# Minibinder variants against a Bacillota mRNA interferase

Target, an mRNA interferase from Bacillota: MIENQIEKREEKVRILRGDLYYADLTPVIGCEQGGVRPVLIIQNDTGNRHSPTVIVAAVTSQLGKHALPTHVLLASNDYGLKDHSVVLLEQIRTIDRSRLREYIGHLDRMIMKSVDTAVSISLGLVPS

Starting binder and first parent: SMERRFLERLVRDLREAKQQLQRKYDRAEAEGSKKAKEYMKVLKLMMENVQILIRYLQKKIAQL

Structure prediction before any mutation:
Amino acid sequence: MIENQIEKREEKVRILRGDLYYADLTPVIGCEQGGVRPVLIIQNDTGNRHSPTVIVAAVTSQLGKHALPTHVLLASNDYGLKDHSVVLLEQIRTIDRSRLREYIGHLDRMIMKSVDTAVSISLGLVPS
Amino acid sequence: SMERRFLERLVRDLREAKQQLQRKYDRAEAEGSKKAKEYMKVLKLMMENVQILIRYLQKKIAQL
């Protein structure tokens, strides 16, 4: 009885790859994306469970004219975003988990295939 | 080659993702509301975005 109560008292925040969170990215330098803004969790779930840090990609509602192969467009309708947005897989950061704020939503498996491709391009895993 | 096989797998995954977006588009079209029509516009942009990734990978495959 008491053992079950102890195990249930600790409610864990489960951060998953494909989650969108608001995060405080301040301070920044130069052209880095800063402020409190949406980010996409791209770290694997083993790391999400065990690391004090997470790896994220910046998200912006600034839709560019020329889509890059490192950009993934997200419809706000499906993912809890206020505006249609772009994930910037060239704007990757490792941040302390304490920078994460409110949960926004979760990307489906299909859109994560686009993310996987875009990150592979960004990190030079697609041969040139 | 392993390199060609890796890139071809990414293309297959992206084609599947595009098919899922097309199914969402078709369901929104059948619904026909004003909200659904607006959603269709962004779904089309998302499919175009996926197609950019596919074309990029196909260029790399052609260079092998």
């Amino acid at each position: 009885m008491i053992e079950n109560q102890i195990e249930k008292r600790e409610e864990k925040v489960r951060i998953l790859r494909g989650d969108l969170y608001y995060a405080d990215l301040t301070p920044v330098i130069g052209c880095e994306q800063g402020g409190v803004r949406p980010v996409l969790i791209i770290q694997n779930d083993t790391g999400n469970r065990h690391s004090p840090t997470v790896i994220v990609a910046a998200v912006t509602s600034q839709l560019g004219k020329h889509a890059l192969p490192t950009h993934v467009l997200l419809a706000s309708n499906d993912y809890g975003l206020k505006d249609h947005s772009v994930v910037l897989l060239e704007q990757i950061r490792t941040i302390d988990r304490s920078r994460l704020r409110e949960y926004i939503g979760h990307l489906d498996r299909m859109i994560m295939k686009s993310v996987d491709t875009a990150v592979s391009i960004s990190l030079g895993l697609v041969p040139s | 080659s392993m390199e060609r096989r890796f890139l071809e797998r990414l293309v297959r995954d992206l084609r599947e993702a595009k098919q899922q977006l097309q199914r969402k588009y078709d369901r929104a079209e059948a619904e026909g509301s004003k909200k659904a029509k607006e959603y269709m516009k962004v779904l089309k942009l998302m499919m175009e975005n996926v197609q950019i990734l596919i074309r990029y990978l196909q260029k790399k495959i052609a260079q092998l």

All structures and binding effects described here are computed, not measured.

## Y39K

For Y39K, we'd expect weaker binding than the parent's. On binder helix 2, Y39 rests against target N77 and D78 and hydrogen-bonds to D78. Lysine could pair with that acid but apparently cannot replace the ring, though the mutant has no reliable model to confirm this.

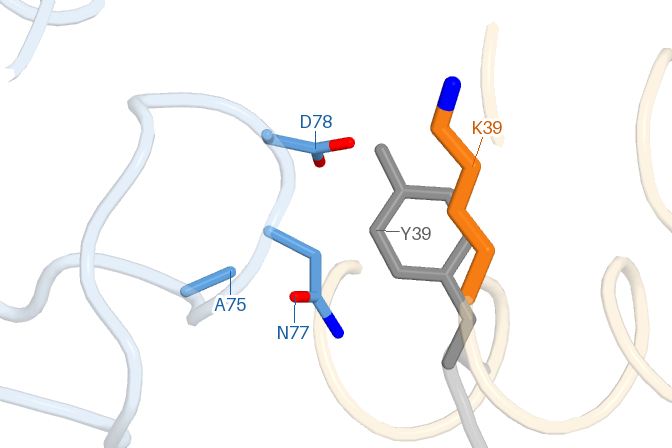
Y39K beside target A75, N77 and D78, with the old side chain gray, the new one orange and target residues blue. Dashes in these pictures mark polar contacts in a single prediction; a bond that most other predictions lack is treated as absent in the text.

## D13Y

The computed binding call for D13Y is a large loss. D13, on binder helix 1, forms a salt bridge with target K113. The mutant's placement is uncertain, but losing the negative charge is a likely cause.

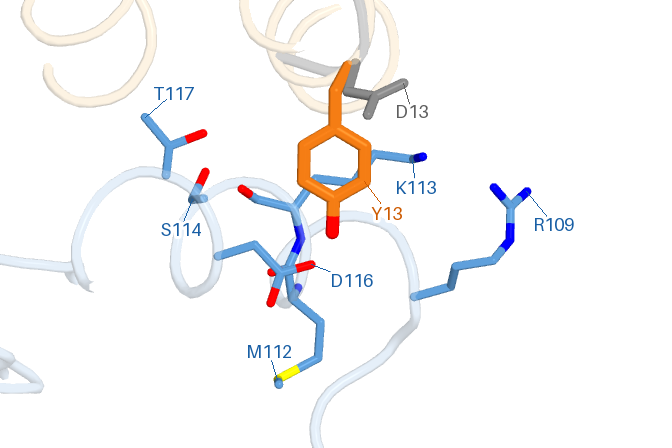
D13Y laid onto the parent's pose, near target R109, K113 and T117.

## K24Q/Y39F

If K24Q/Y39F is made, the binder is predicted to bind far worse. Glutamine cannot keep the salt bridges from K24, on binder helix 1, to target D78 and D108, and phenylalanine lacks the hydroxyl that Y39 offers D78. No dependable pose emerges, and either edit could be responsible.

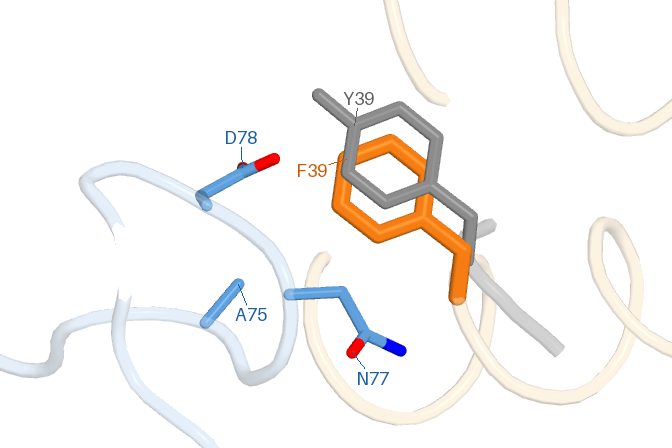
Y39F near target A75, N77 and D78.

## M46L

The M46L mutant should, by prediction, bind less tightly than the parent. M46, on binder helix 2, lies against target L73 and A75. Shorter, branched leucine may fit this surface less well than flexible methionine, although its contacts are unresolved.

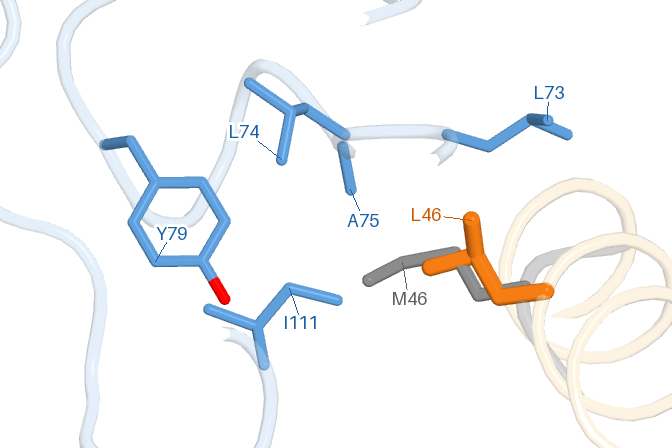
M46L near target L73, L74 and A75.

## K24T

Assuming the binder acquires K24T, the modelled complex is far less stable. Threonine is short and neutral, unable to form salt bridges with target D78 and D108. The pose is uncertain, but this single edit suggests that the long, positive side chain matters in its own right.

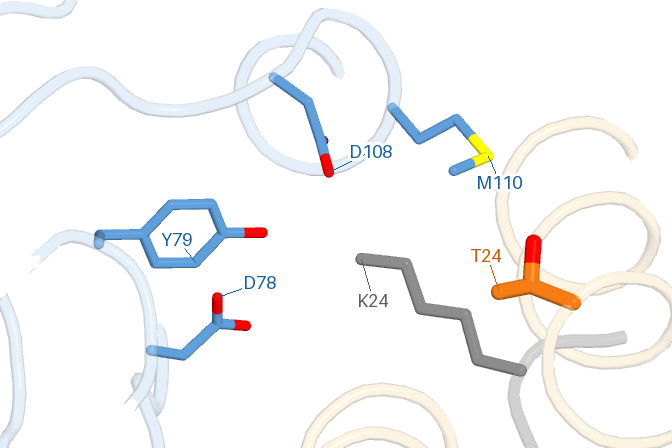
K24T near target D78 and D108.

## K24G/K60M

For K24G/K60M, we'd expect much weaker binding than the parent's. Glycine removes the same salt bridges and may loosen helix 1, while methionine replaces a helix 2 lysine that touches target V126. The mutant cannot be placed reliably. Losing binder K24 could suffice, leaving the effect of K60M unknown.

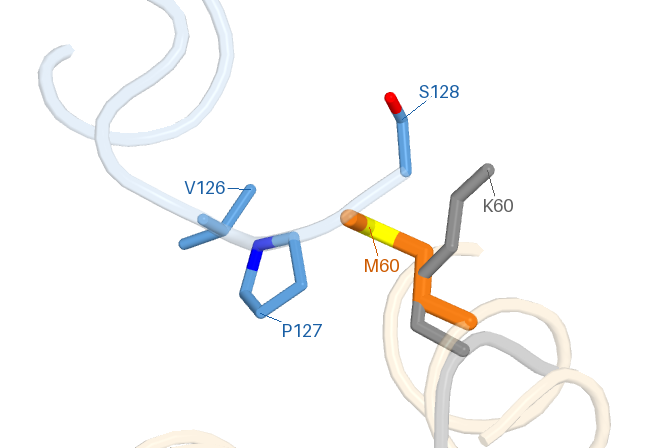
K60M near target V126, P127 and S128.

## K24Y/L53Y

The predicted binding call for K24Y/L53Y is a large loss. The charge facing target D78 and D108 disappears again, and tyrosine may crowd the spot where binder L53 meets target P69 and S114. There is no trustworthy pose, and the effects cannot be separated. The starting binder remains the parent.

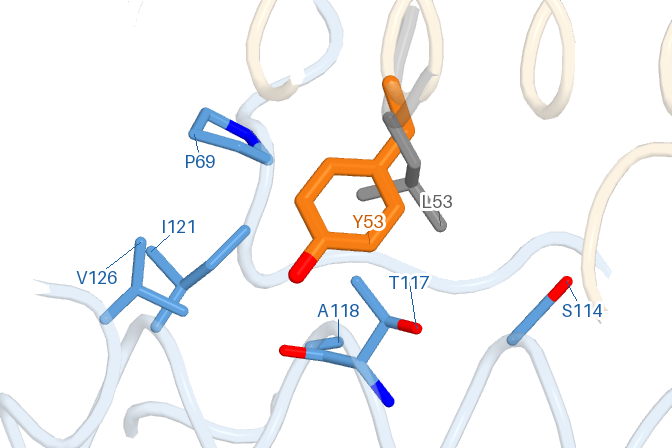
L53Y laid onto the parent's pose, near target P69, S114 and T117.

## Q20F

If Q20F is made, the binder is expected to bind far better. On helix 1, Q20 touches only target M110, whereas phenylalanine spreads across D108, M110 and I111. Binder L21 also gains contact with target I111, and binder M46 with target L74. The ring probably helps by burying the hydrophobic M110 and I111 side chains. This mutant becomes the parent.

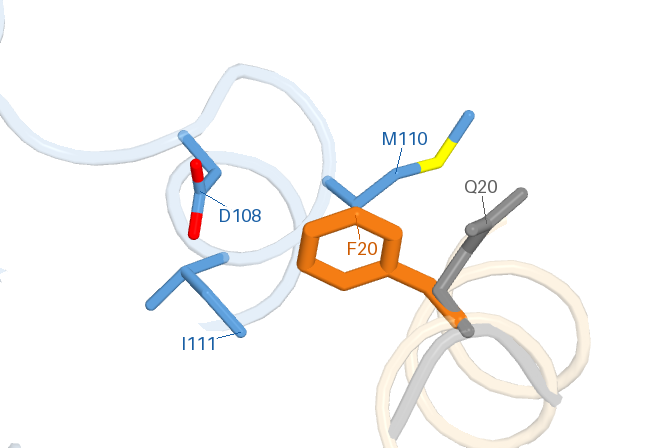
Q20F near target D108, M110 and I111.

## A17G

The A17G mutant is predicted to bind less tightly than the parent. On binder helix 1, A17 sits against target M110, which glycine hardly reaches. The cost may reflect both the missing methyl group and glycine's poor helix propensity.

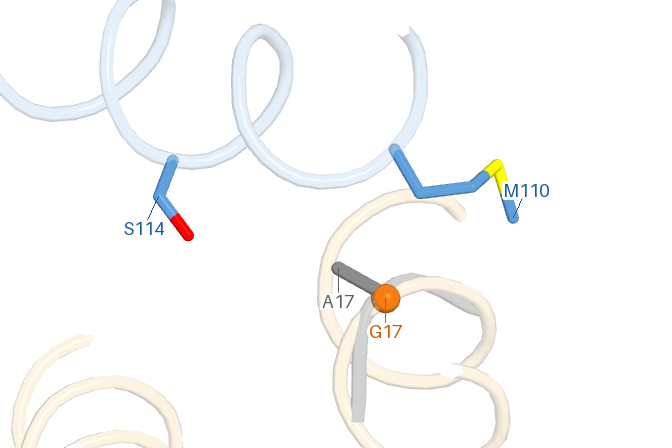
A17G near target M110 and S114.

## V42W/K60W

Assuming the binder acquires V42W/K60W, we expect a far less stable complex. On helix 2, V42 contacts target A75 and H84; W42 trades A75 for L63 and L73 and hydrogen-bonds to H84. Binder W60 keeps target V126 and adds P127 and S128. These broader contacts do not explain the loss, and neither edit is isolated.

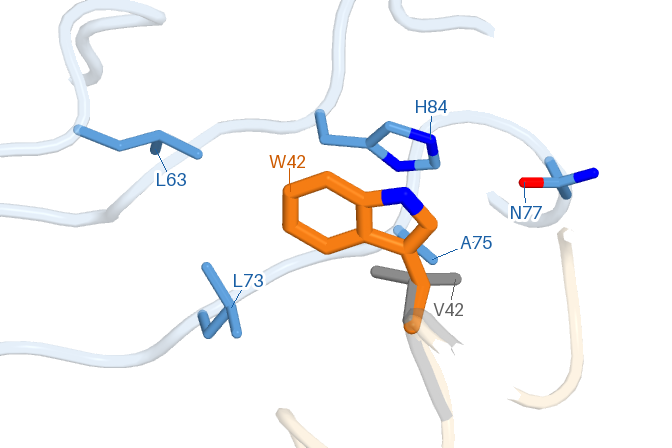
V42W near target L63, L73, A75 and H84.

## F20E

For F20E, we'd expect weaker binding than the parent's. Glutamate keeps target M110 but gives up D108 and I111, and binder L21 loses I111 too. Reduced hydrophobic cover is the likely reason, perhaps compounded by repulsion from target D108.

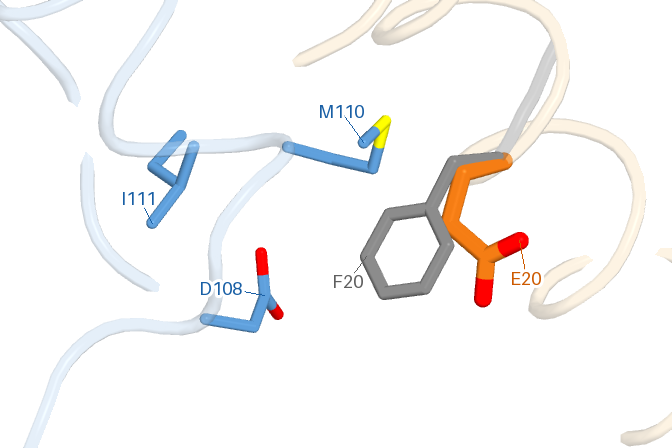
F20E near target D108, M110 and I111.

## K24R/L45W

The computed binding call for K24R/L45W is essentially no change. Arginine preserves the salt bridges to target D78 and D108, consistent with charge being what matters. On helix 2, W45 lies against target L63 and L73, where L45 only grazes L73. Binder L10 gains target T117, but binder M46 loses target L74 and A75, and binder N49 loses its hydrogen bond to the target H71 backbone. These shifts may cancel. The Q20F mutant stays the parent.

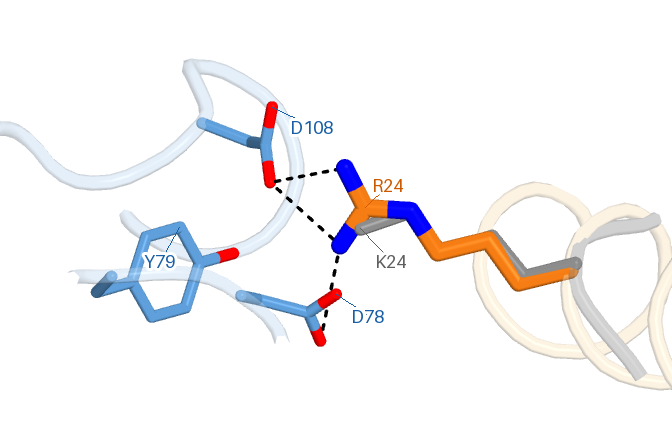
K24R near target D78, Y79 and D108.

## E3M/Y56F

If E3M/Y56F is made, the binder is predicted to bind better. Early in helix 1, M3 touches target P127 as E3 does. On helix 2, F56 keeps target I121 but loses P69. Binder E16 and K60 gain target M110 and P127, respectively, while binder M46, N49 and L57 lose their links to target A75, H71 and T117. Less polar side chains may suit these nonpolar neighbours, but the mixed contacts single out neither edit. Both pass into the new parent.

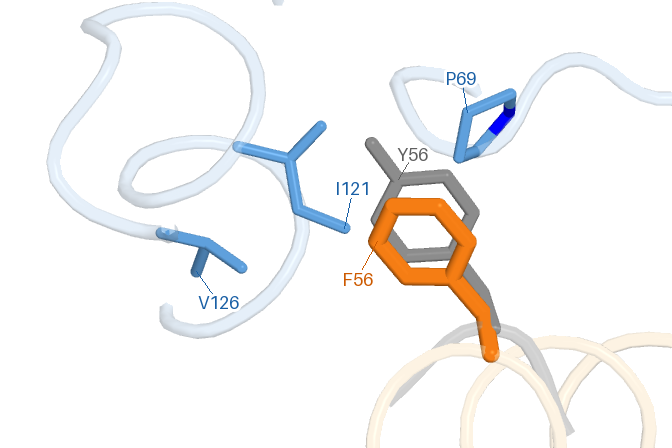
Y56F near target P69, I121 and V126.

## F6M/F20E

The F6M/F20E mutant should, as modelled, bind far less tightly than the parent. On helix 1, F6 leans on target L125, which methionine scarcely meets. Binder E20 again keeps only target M110, binder L21 loses target I111, and binder E16 loses a salt bridge to target K113. Contacts regained by binder A17, M46 and N49 apparently fail to compensate. F20E is unfavorable alone in the previous parent, so F6M's share is unclear.

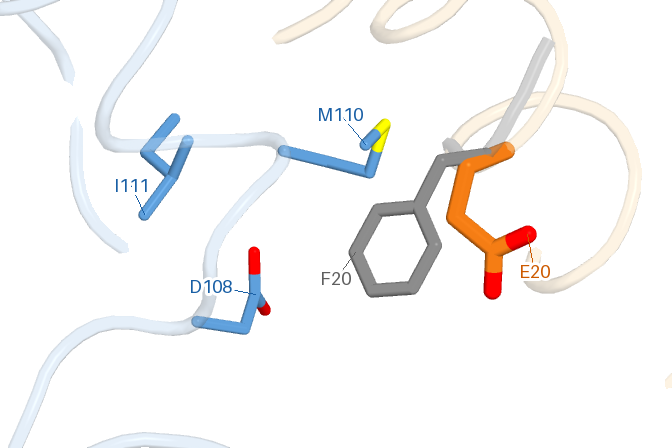
F20E, from F6M/F20E, near target D108, M110 and I111.

## L53Q

Assuming the binder acquires L53Q, the complex is predicted to be more stable. In the parent, L53 on helix 2 touches only target P69. Glutamine contacts target P69, S114 and T117, hydrogen-bonding to the backbones of P69 and S114 and to the S114 side chain. Its amide seems to satisfy polar groups that leucine cannot. Binder A17, F56 and L57 also regain target M110, P69 and T117, respectively. This mutant becomes the parent.

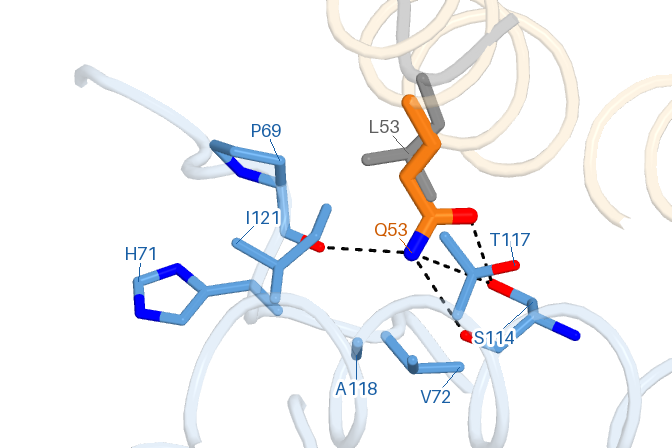
L53Q near target P69, S114 and T117.

## F56V

For F56V, we'd expect binding about on par with the parent's. Valine keeps target P69 but no longer reaches I121, while binder L45 gains target L73. The ring may be dispensable, or the new contact may offset its loss. The parent keeps F56.

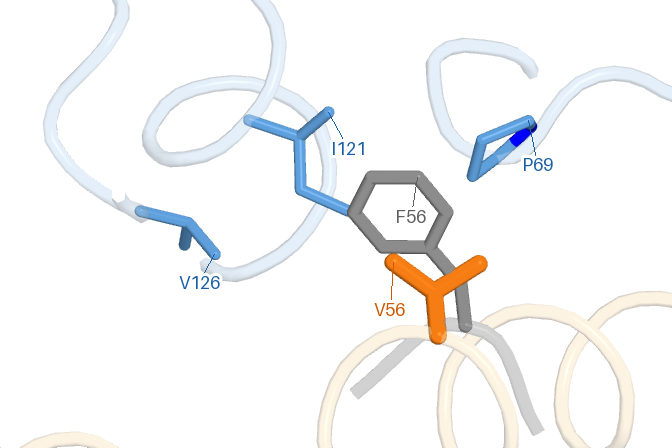
F56V near target P69, I121 and V126.

## E3M/Q20F/L53Q/Y56F

The best design overall carries E3M/Q20F/L53Q/Y56F. It has a confidently modelled interface and is predicted to bind far better than the starting binder.

Its sequence: SMMRRFLERLVRDLREAKQFLQRKYDRAEAEGSKKAKEYMKVLKLMMENVQIQIRFLQKKIAQL

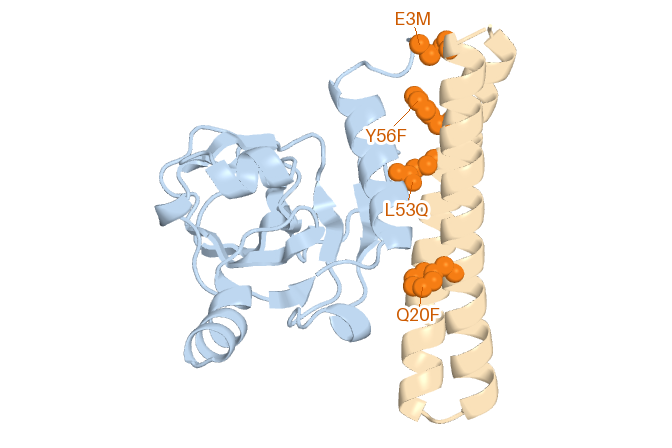
The whole final complex, with the target pale blue, the binder pale orange and side chains that differ from the start as orange spheres.

## What this target wants from a binder

On binder helix 1, the predictions favor a hydrophobic centre flanked by charges. F20 covers target M110 and I111, supported by binder A17 and L21. An acid at position 13 pairs with target K113, and a long, positive side chain at 24 pairs with target D78 and D108. Lysine serves there, and arginine appears tolerated.

On helix 2, they favor tyrosine at 39 beside target D78, methionine at 46 against target L73, and glutamine at 53 to hydrogen-bond with target P69 and S114. Nonpolar binder M3 and F56 are favored as a pair, though valine does about as well at 56.

The predictions argue against removing the charge at binder position 24, and against tyrosine at 13, glycine at 17, glutamate at 20, lysine at 39 or leucine at 46. They also disfavor tryptophans at 42 and 60 together, despite the added contacts.